# Tuning a helical minibinder against a DUF722 protein

The target is a DUF722 domain-containing protein, and the sequence used here may represent just one domain of it.

Target sequence: MADKLDRIIGDYVNGRLDARIKSIESRYLYRQKVDNLGIRTAYSGGSEPESSALNKEALENDEELKALNELKYQFQVWYEPLIDTEKEIIKLKHCGYGGFPWYRVMMELENQGIDIPMKKAKSIYYRFRKDIDPFIGYCV

The site is mostly helical. Target residues Tyr73, Val77, Trp78, Pro134 and Phe135 offer a nonpolar surface, which extends to a loop at Pro81 and Leu82. The site's polar residues include Glu70, Gln74, Gln76, Glu80, Glu86, Arg127 and Asp131.

The starting binder has 64 residues in four helices: SSKEIELARKALGGVKRFPDYFKKDPGPIKRALERNLEALEEAPDDPEVRRVIREVRRALRELN

In silico complex, binder last:
Amino acid sequence: MADKLDRIIGDYVNGRLDARIKSIESRYLYRQKVDNLGIRTAYSGGSEPESSALNKEALENDEELKALNELKYQFQVWYEPLIDTEKEIIKLKHCGYGGFPWYRVMMELENQGIDIPMKKAKSIYYRFRKDIDPFIGYCV
Amino acid sequence: SSKEIELARKALGGVKRFPDYFKKDPGPIKRALERNLEALEEAPDDPEVRRVIREVRRALRELN
């Protein structure tokens, strides 16, 4: 991917954005005392209420997590309401290393039984990029 | 229909987040709202779905 928008779209549709969010969240959960459902308590130092409040505050103020959650919000507005065919076009365009060229996208759509002109598939994809682009710089 | 309602409310919230932008260029948010409206109209009919449809239709009229 040559530019920032390409990377961000790829990260979302390939699940990397959600994986990063969960990775950050897990950093704050490691020190929490978990319930008694089969989990061995490794640490019992410090006050549980105070430690939990500090972890929650640190999580809520994590600047990378805030930016990633805002990106996720943008995709919930622009991407998630798309119909399955439209979502598939975007996923395929960002598939593999460096994304697929349009002839490969069209071949994969045909293999899935999706009959759509290349011009329309391009229109769907580039309209999506244009719609989301102004809001991506806000998040990073 | 819970998913459809959730997504539509996020798009409605999007109108409020960047009001000056969408007054100047309403095309993108109109398209997002139209997509949500289509999904809501295919969802099972119930009072909350009908209420959200009205909210989306009102927002679309206000963006014209």

All structures and outcomes here are computed predictions, and none is an experimental measurement. Each variant is made from the best design so far, called the template, and compared with it.

## Helix 3 and the neighboring scaffold

The first variant combines Arg31→Lys, Ala32→Tyr and Asn36→Leu in binder helix 3. Arg31 forms a salt bridge with target Asp131 while lying against the like-charged Arg127, Ala32 rests on target Trp78, and Asn36 meets target Pro81. The variant ranks far lower. The binder adopts a different pose, with Tyr32 against target Tyr73 and hydrogen-bonded to Glu70 and Gln74, while its Lys31 and Leu36 make little contact. Tyrosine may be too bulky for the original spot, though the substitutions cannot be judged separately.

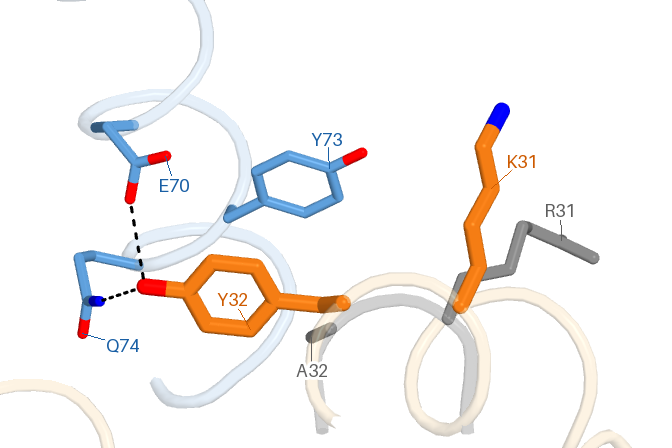
Ala32→Tyr and Arg31→Lys near target Glu70, Tyr73 and Gln74, with the old binder laid onto the new pose, old side chains gray, new ones orange and target residues blue. Here and below, any dashes link polar atoms that lie close in one sampled model; only those that persist from model to model count as bonds in the text.

Ala59→Val changes a helix 4 residue that has no consistent contact with the target. The result is a much poorer predicted binder, with no reliable placement on the target. Interface contacts do not explain this; perhaps the β-branched valine disturbs the binder's own helical packing.

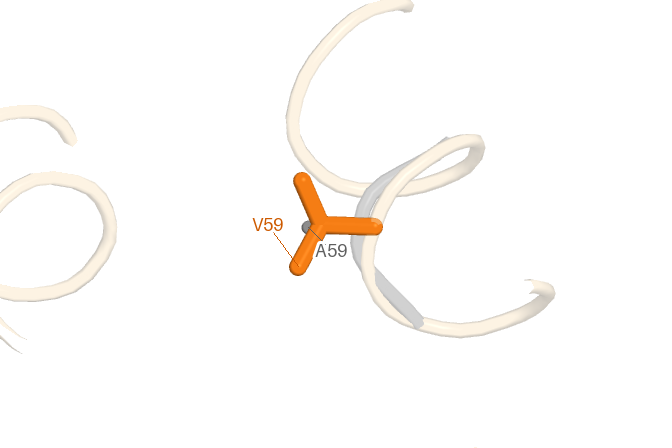
Ala59→Val laid onto the template's pose, with no target residue near enough to draw.

Pro28→Leu replaces a helix 3 proline that lies against target Trp78 and Asp131. This is predicted to destabilize the complex greatly, and the binding pose becomes uncertain. Proline's compact ring and restricted backbone may provide a fit that leucine cannot reproduce.

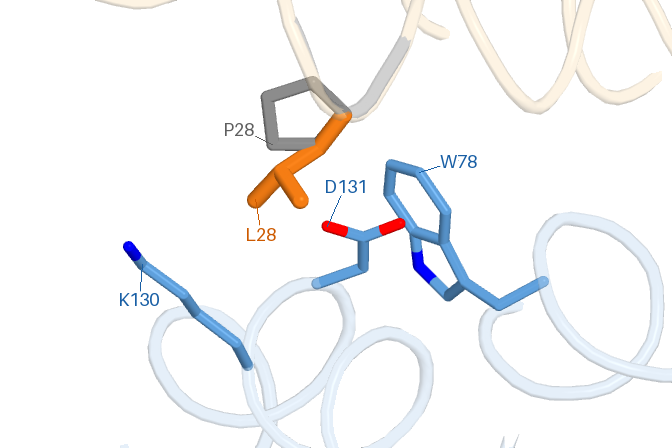
Pro28→Leu laid onto the template's pose, beside target Trp78, Lys130 and Asp131.

## Helix 1 and the following loop

Gly13→Asp adds a side chain where helix 1 only grazes target Tyr73. The variant ranks higher and becomes the template. Asp13 also just brushes that ring, so the contacts offer no explanation. One possibility is that replacing a flexible glycine steadies the helix.

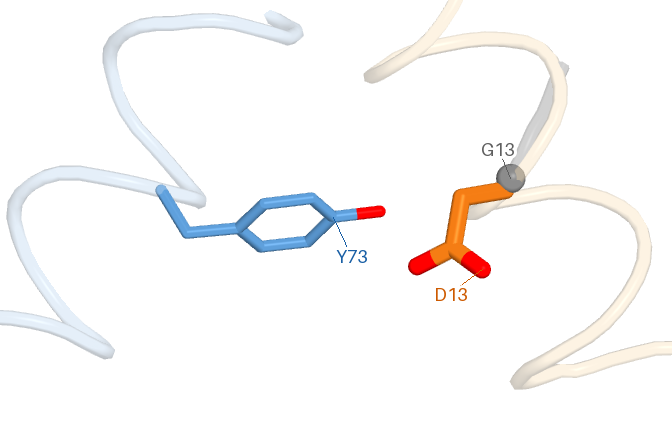
Gly13→Asp beside target Tyr73.

Next come Lys3→Leu, Ala11→Leu and Phe18→Tyr together. Lys3 sits near the like charge of target Lys87, Ala11 skims target Val77, and Phe18, in the loop, leans on target Phe135. The combination ranks far below the template and yields no dependable pose. Leucine might overcrowd position 11, but any of these substitutions could be responsible.

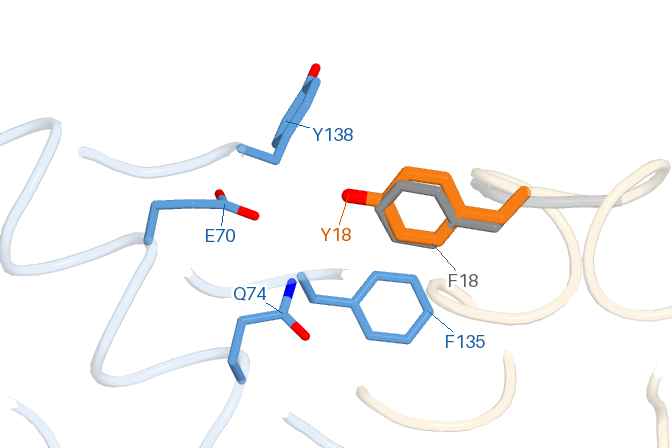
Phe18→Tyr laid onto the template's pose, with target Glu70, Gln74, Phe135 and Tyr138.

Another variant joins Phe18→Tyr with Ala11→Asp and Arg17→Phe. Besides the positions facing target Phe135 and Val77, this changes an arginine that forms a salt bridge with target Glu70 and lies along Tyr73. Predicted binding is far poorer, again without a trustworthy pose. Losing the salt bridge or putting a charge beside a valine could each be costly, but neither is tested alone.

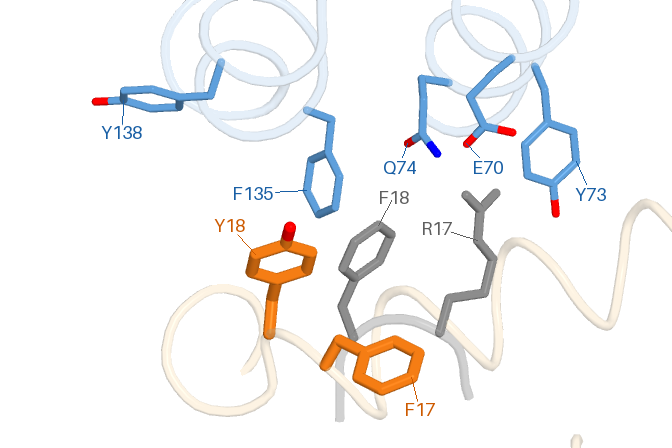
Phe18→Tyr and Arg17→Phe with target Glu70, Tyr73, Gln74, Phe135 and Tyr138.

## Helix 3, target Trp78 and the target loop

Arg35→Tyr alters a residue that, in the current template, lies across target Pro81 and Leu82 and pairs with Glu86. The variant ranks far lower, and its position on the target is unresolved. The likely reason is that a rigid, neutral tyrosine cannot both follow the loop and supply a positive charge for the glutamate.

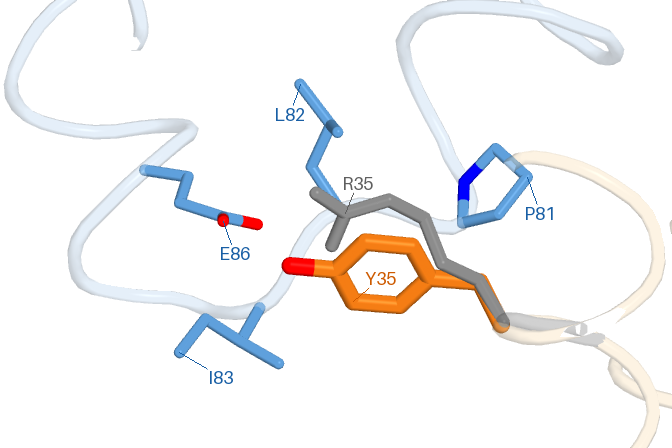
Arg35→Tyr laid onto the template's pose, near target Pro81, Leu82, Ile83 and Glu86.

Ala32→Val enlarges the small side chain resting on target Trp78. This gives a better predicted binder and is carried forward. Val32 reaches target Val77 as well as Trp78, and binder Phe18 picks up a contact with target Tyr138. Valine probably fills spare nonpolar space that would be too tight for the tyrosine tried earlier.

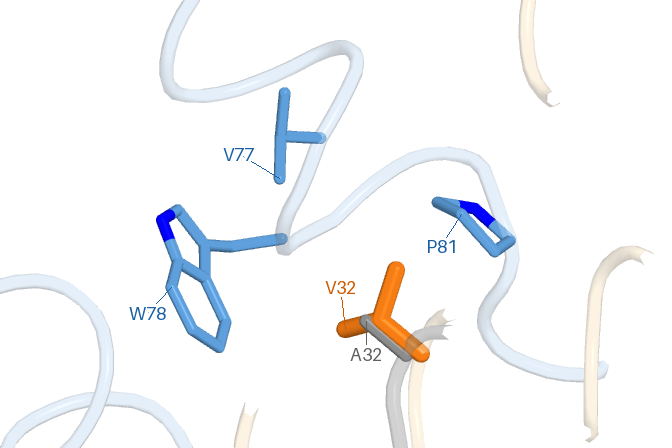
Ala32→Val with target Val77, Trp78 and Pro81.

## The surface around target Gln76 and Val77

Glu6→Asp, Gly14→Gln and Lys30→Met arrive together. In helix 1, Glu6 lightly touches target Gln76 and Gly14 makes a backbone hydrogen bond to target Tyr73; Lys30, in helix 3, has no lasting target contact. The set is predicted to stabilize the complex, and all three enter the template.

Gln14 keeps the backbone bond, adds a hydrogen bond to target Gln74 and settles against Val77. Binder Asp6 and Met30 gain no contacts, and Phe18 loses target Tyr138. Glutamine is a plausible contributor, with an amide for the polar neighbor and methylenes for the nonpolar one, but the gain belongs to the set as a whole.

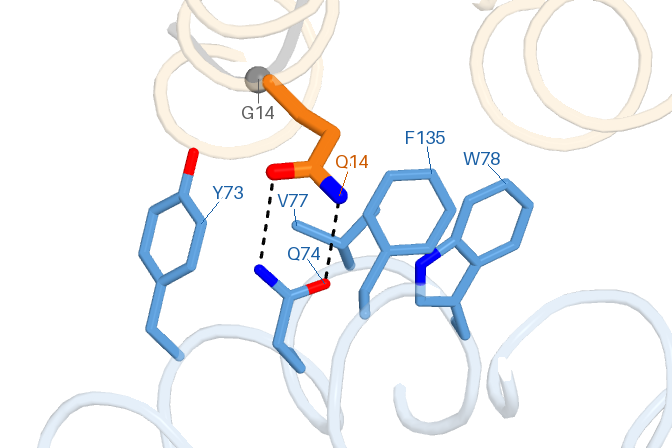
Gly14→Gln among target Tyr73, Gln74, Val77, Trp78 and Phe135.

The next variant carries Leu7→Phe, Gln14→Thr and Tyr21→Arg. Leu7 lies against target Gln76 and Glu80, Gln14 engages target Tyr73, Gln74 and Val77, and Tyr21 in helix 2 covers target Pro134 and Phe135. It ranks lower. Phe7 and Arg21 keep the same partners, but Thr14 loses the hydrogen bonds and only skims the surface. Binder Arg17 also slips off target Tyr73, while Arg35 gains target Leu82. Threonine may be too short here, although the other substitutions could share the cost.

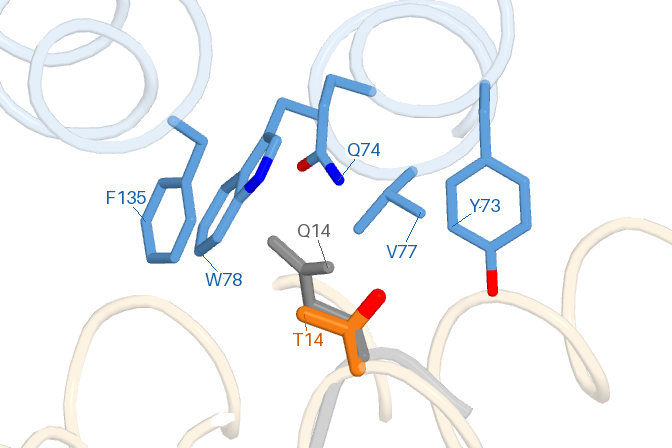
Gln14→Thr among target Tyr73, Gln74, Val77, Trp78 and Phe135.

Ile29→Met puts a more flexible chain at a helix 3 position touching target Trp78. The ranking is essentially unchanged, so the template keeps isoleucine. Met29 also reaches target Val77, and binder Gln14 adds packing against target Tyr73. The cost of ordering methionine may offset the extra contact.

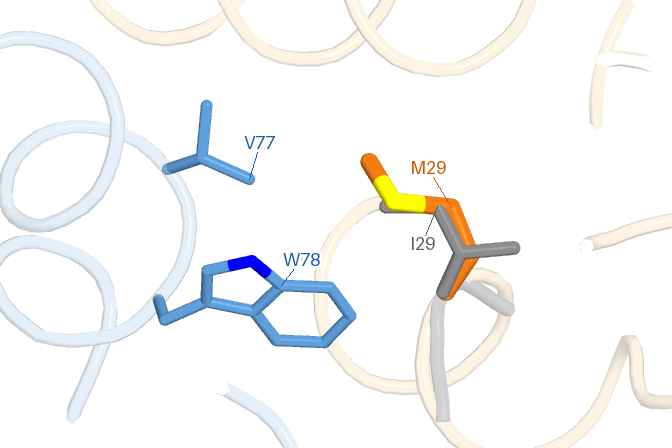
Ile29→Met beside target Val77 and Trp78.

Asp6→Leu removes a charge from a residue in marginal contact with target Gln76. Predicted binding stays about level, and Asp6 remains. Leucine makes the same glancing contact, suggesting that this position is too peripheral for its chemistry to matter much.

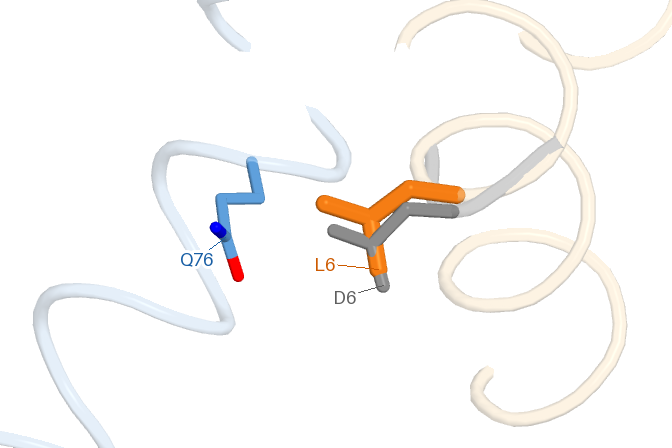
Asp6→Leu beside target Gln76.

Gln14→Lys places a positive charge where glutamine hydrogen-bonds to target Tyr73 and Gln74 and touches Val77. The variant is a poorer predicted binder. Lys14 retains those interactions and adds packing against target Tyr73 and Phe135, while binder Tyr21 loses target Pro134. Partly burying a charge among nonpolar residues probably costs more than the added packing returns.

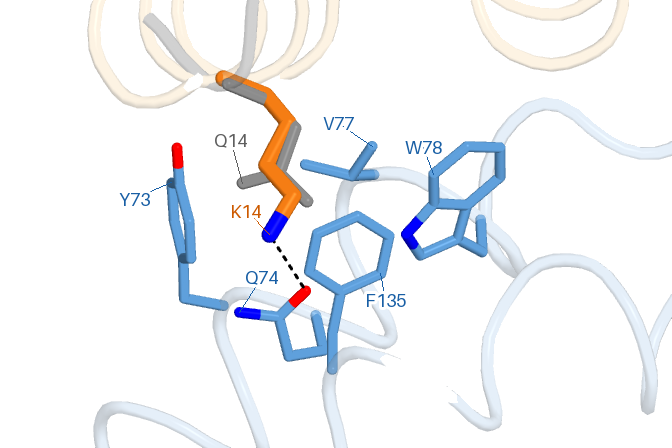
Gln14→Lys among target Tyr73, Gln74, Val77, Trp78 and Phe135.

Gln14→Leu swaps the same glutamine, with its hydrogen bond to target Gln74, for a hydrocarbon side chain. It ranks alongside the template, which stays as it is. Leu14 keeps the backbone bond and nestles against target Tyr73, Val77, Trp78 and Phe135, while binder Asn36 loses target Pro81. Wider hydrophobic packing seems to make up for the missing bond to Gln74, without lysine's charge penalty.

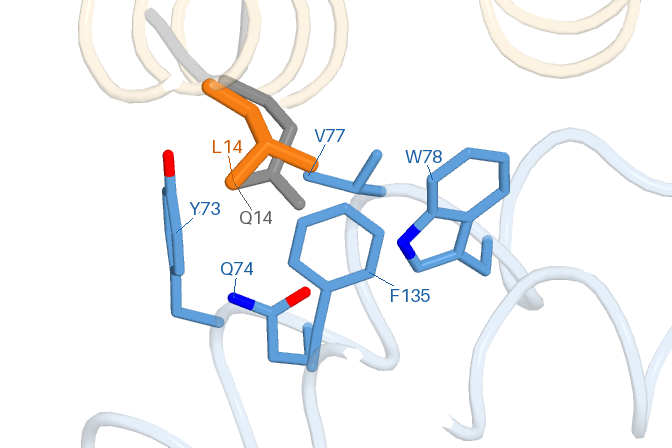
Gln14→Leu among target Tyr73, Gln74, Val77, Trp78 and Phe135.

## The nonpolar patch at target Val77, Trp78 and Phe135

Ile29→Val trims a carbon from a side chain resting on target Trp78. The complex is predicted to be about as stable as before, and the substitution is not kept. Val29 still meets the tryptophan, so this position appears to accept several hydrophobic shapes.

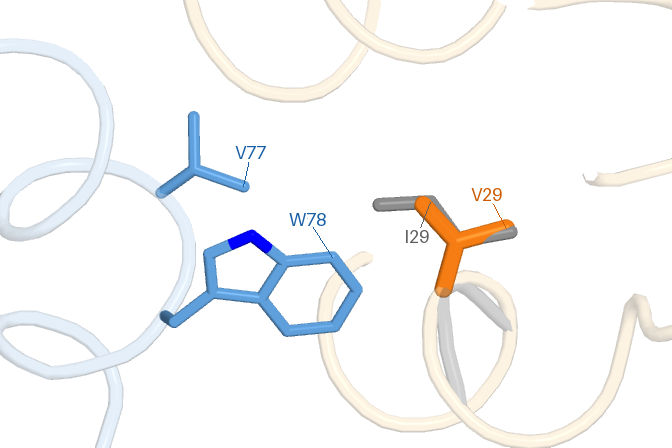
Ile29→Val beside target Val77 and Trp78.

Phe22→His changes the helix 2 ring that contacts target Trp78 and Phe135. There is no clear shift in rank, and Phe22 stays. His22 keeps both partners, and binder Gln14 gains a hydrogen bond to target Tyr73. A flat ring may be enough here, even a smaller and more polar one.

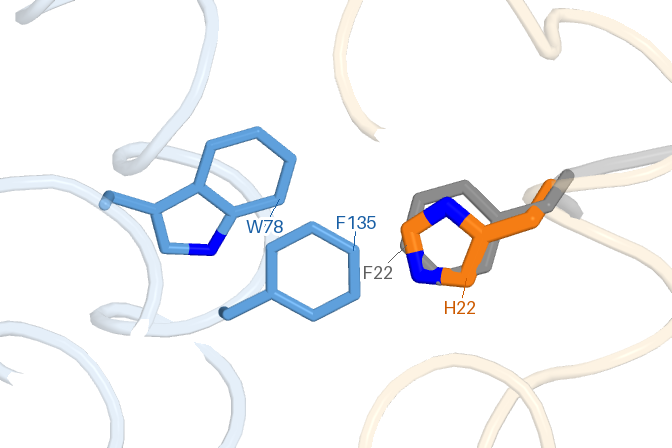
Phe22→His with target Trp78 and Phe135.

Phe18→Tyr, now on its own, adds a hydroxyl to the loop residue lying on target Phe135. It gives a comparable predicted binder and leaves the template unchanged. Tyr18 preserves the ring contact, while binder Gln14 gains packing and a hydrogen bond with target Tyr73. This suggests that the accompanying substitutions caused the large drops in the earlier Tyr18 variants, although those used an older template.

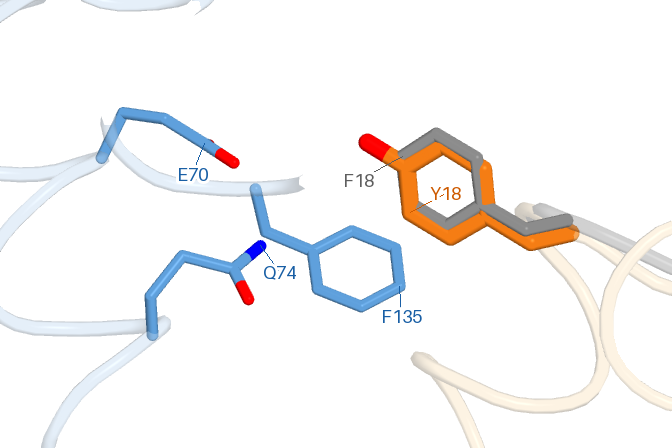
Phe18→Tyr with target Glu70, Gln74 and Phe135.

Ala11→Thr enlarges a helix 1 residue that just reaches target Val77. The variant ranks about the same and is not adopted. Thr11 remains a marginal contact. Binder Val32 trades target Val77 for Pro81, Asn36 leaves that proline, and Arg31 loses its salt bridge to target Asp131, which hints that this bridge is dispensable.

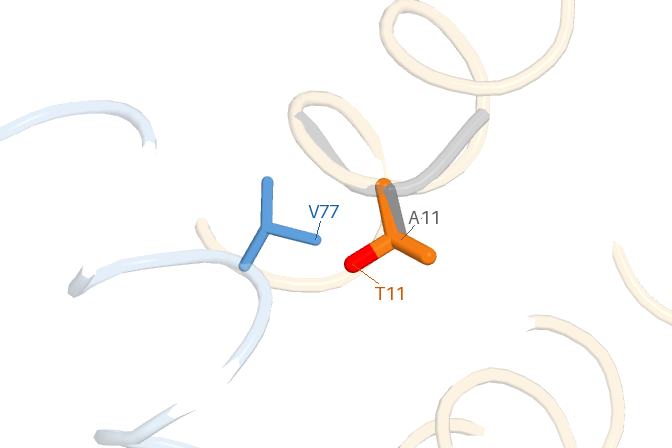
Ala11→Thr beside target Val77.

## The whole interface

The best design carries Glu6→Asp, Gly13→Asp, Gly14→Gln, Lys30→Met and Ala32→Val. It ranks far higher than the start, and its interface is predicted with confidence.

Final sequence: SSKEIDLARKALDQVKRFPDYFKKDPGPIMRVLERNLEALEEAPDDPEVRRVIREVRRALRELN

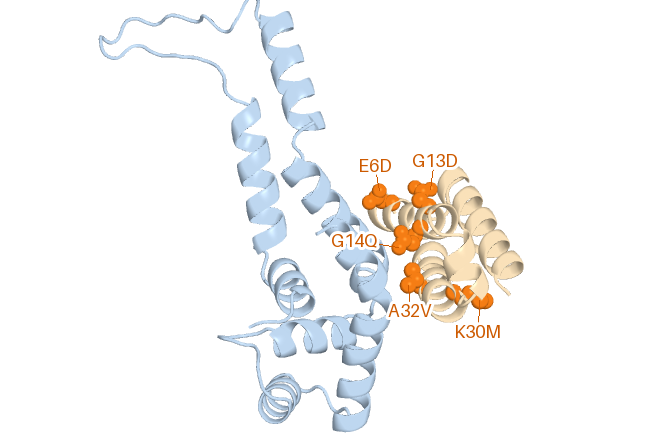
The final complex, with the target pale blue, the binder pale orange and side chains that differ from the start shown as orange spheres.

The predictions favor compact nonpolar residues against target Trp78: proline at binder position 28, valine at 32, and isoleucine, valine or methionine at 29. Rings at binder positions 18, 21 and 22 cover target Phe135, with tyrosine tolerated at 18 and histidine at 22. In helix 1, aspartate is preferred over glycine at 13, and position 14 suits an uncharged side chain with some reach, either glutamine or leucine.

Around this core, the favored design pairs binder Arg17 with target Glu70 and binder Arg35 with target Glu86, though only Arg35 is tested alone. Its Leu7 and Lys10 lie along the target helix bearing Tyr73, Gln76 and Glu80.

The predictions argue against lysine at binder position 14, leucine at 28, tyrosine at 35 and valine at 59, even though the last is away from the interface. Tyrosine at 32 and leucine or aspartate at 11 are also suspect, on the weaker evidence of combined substitutions.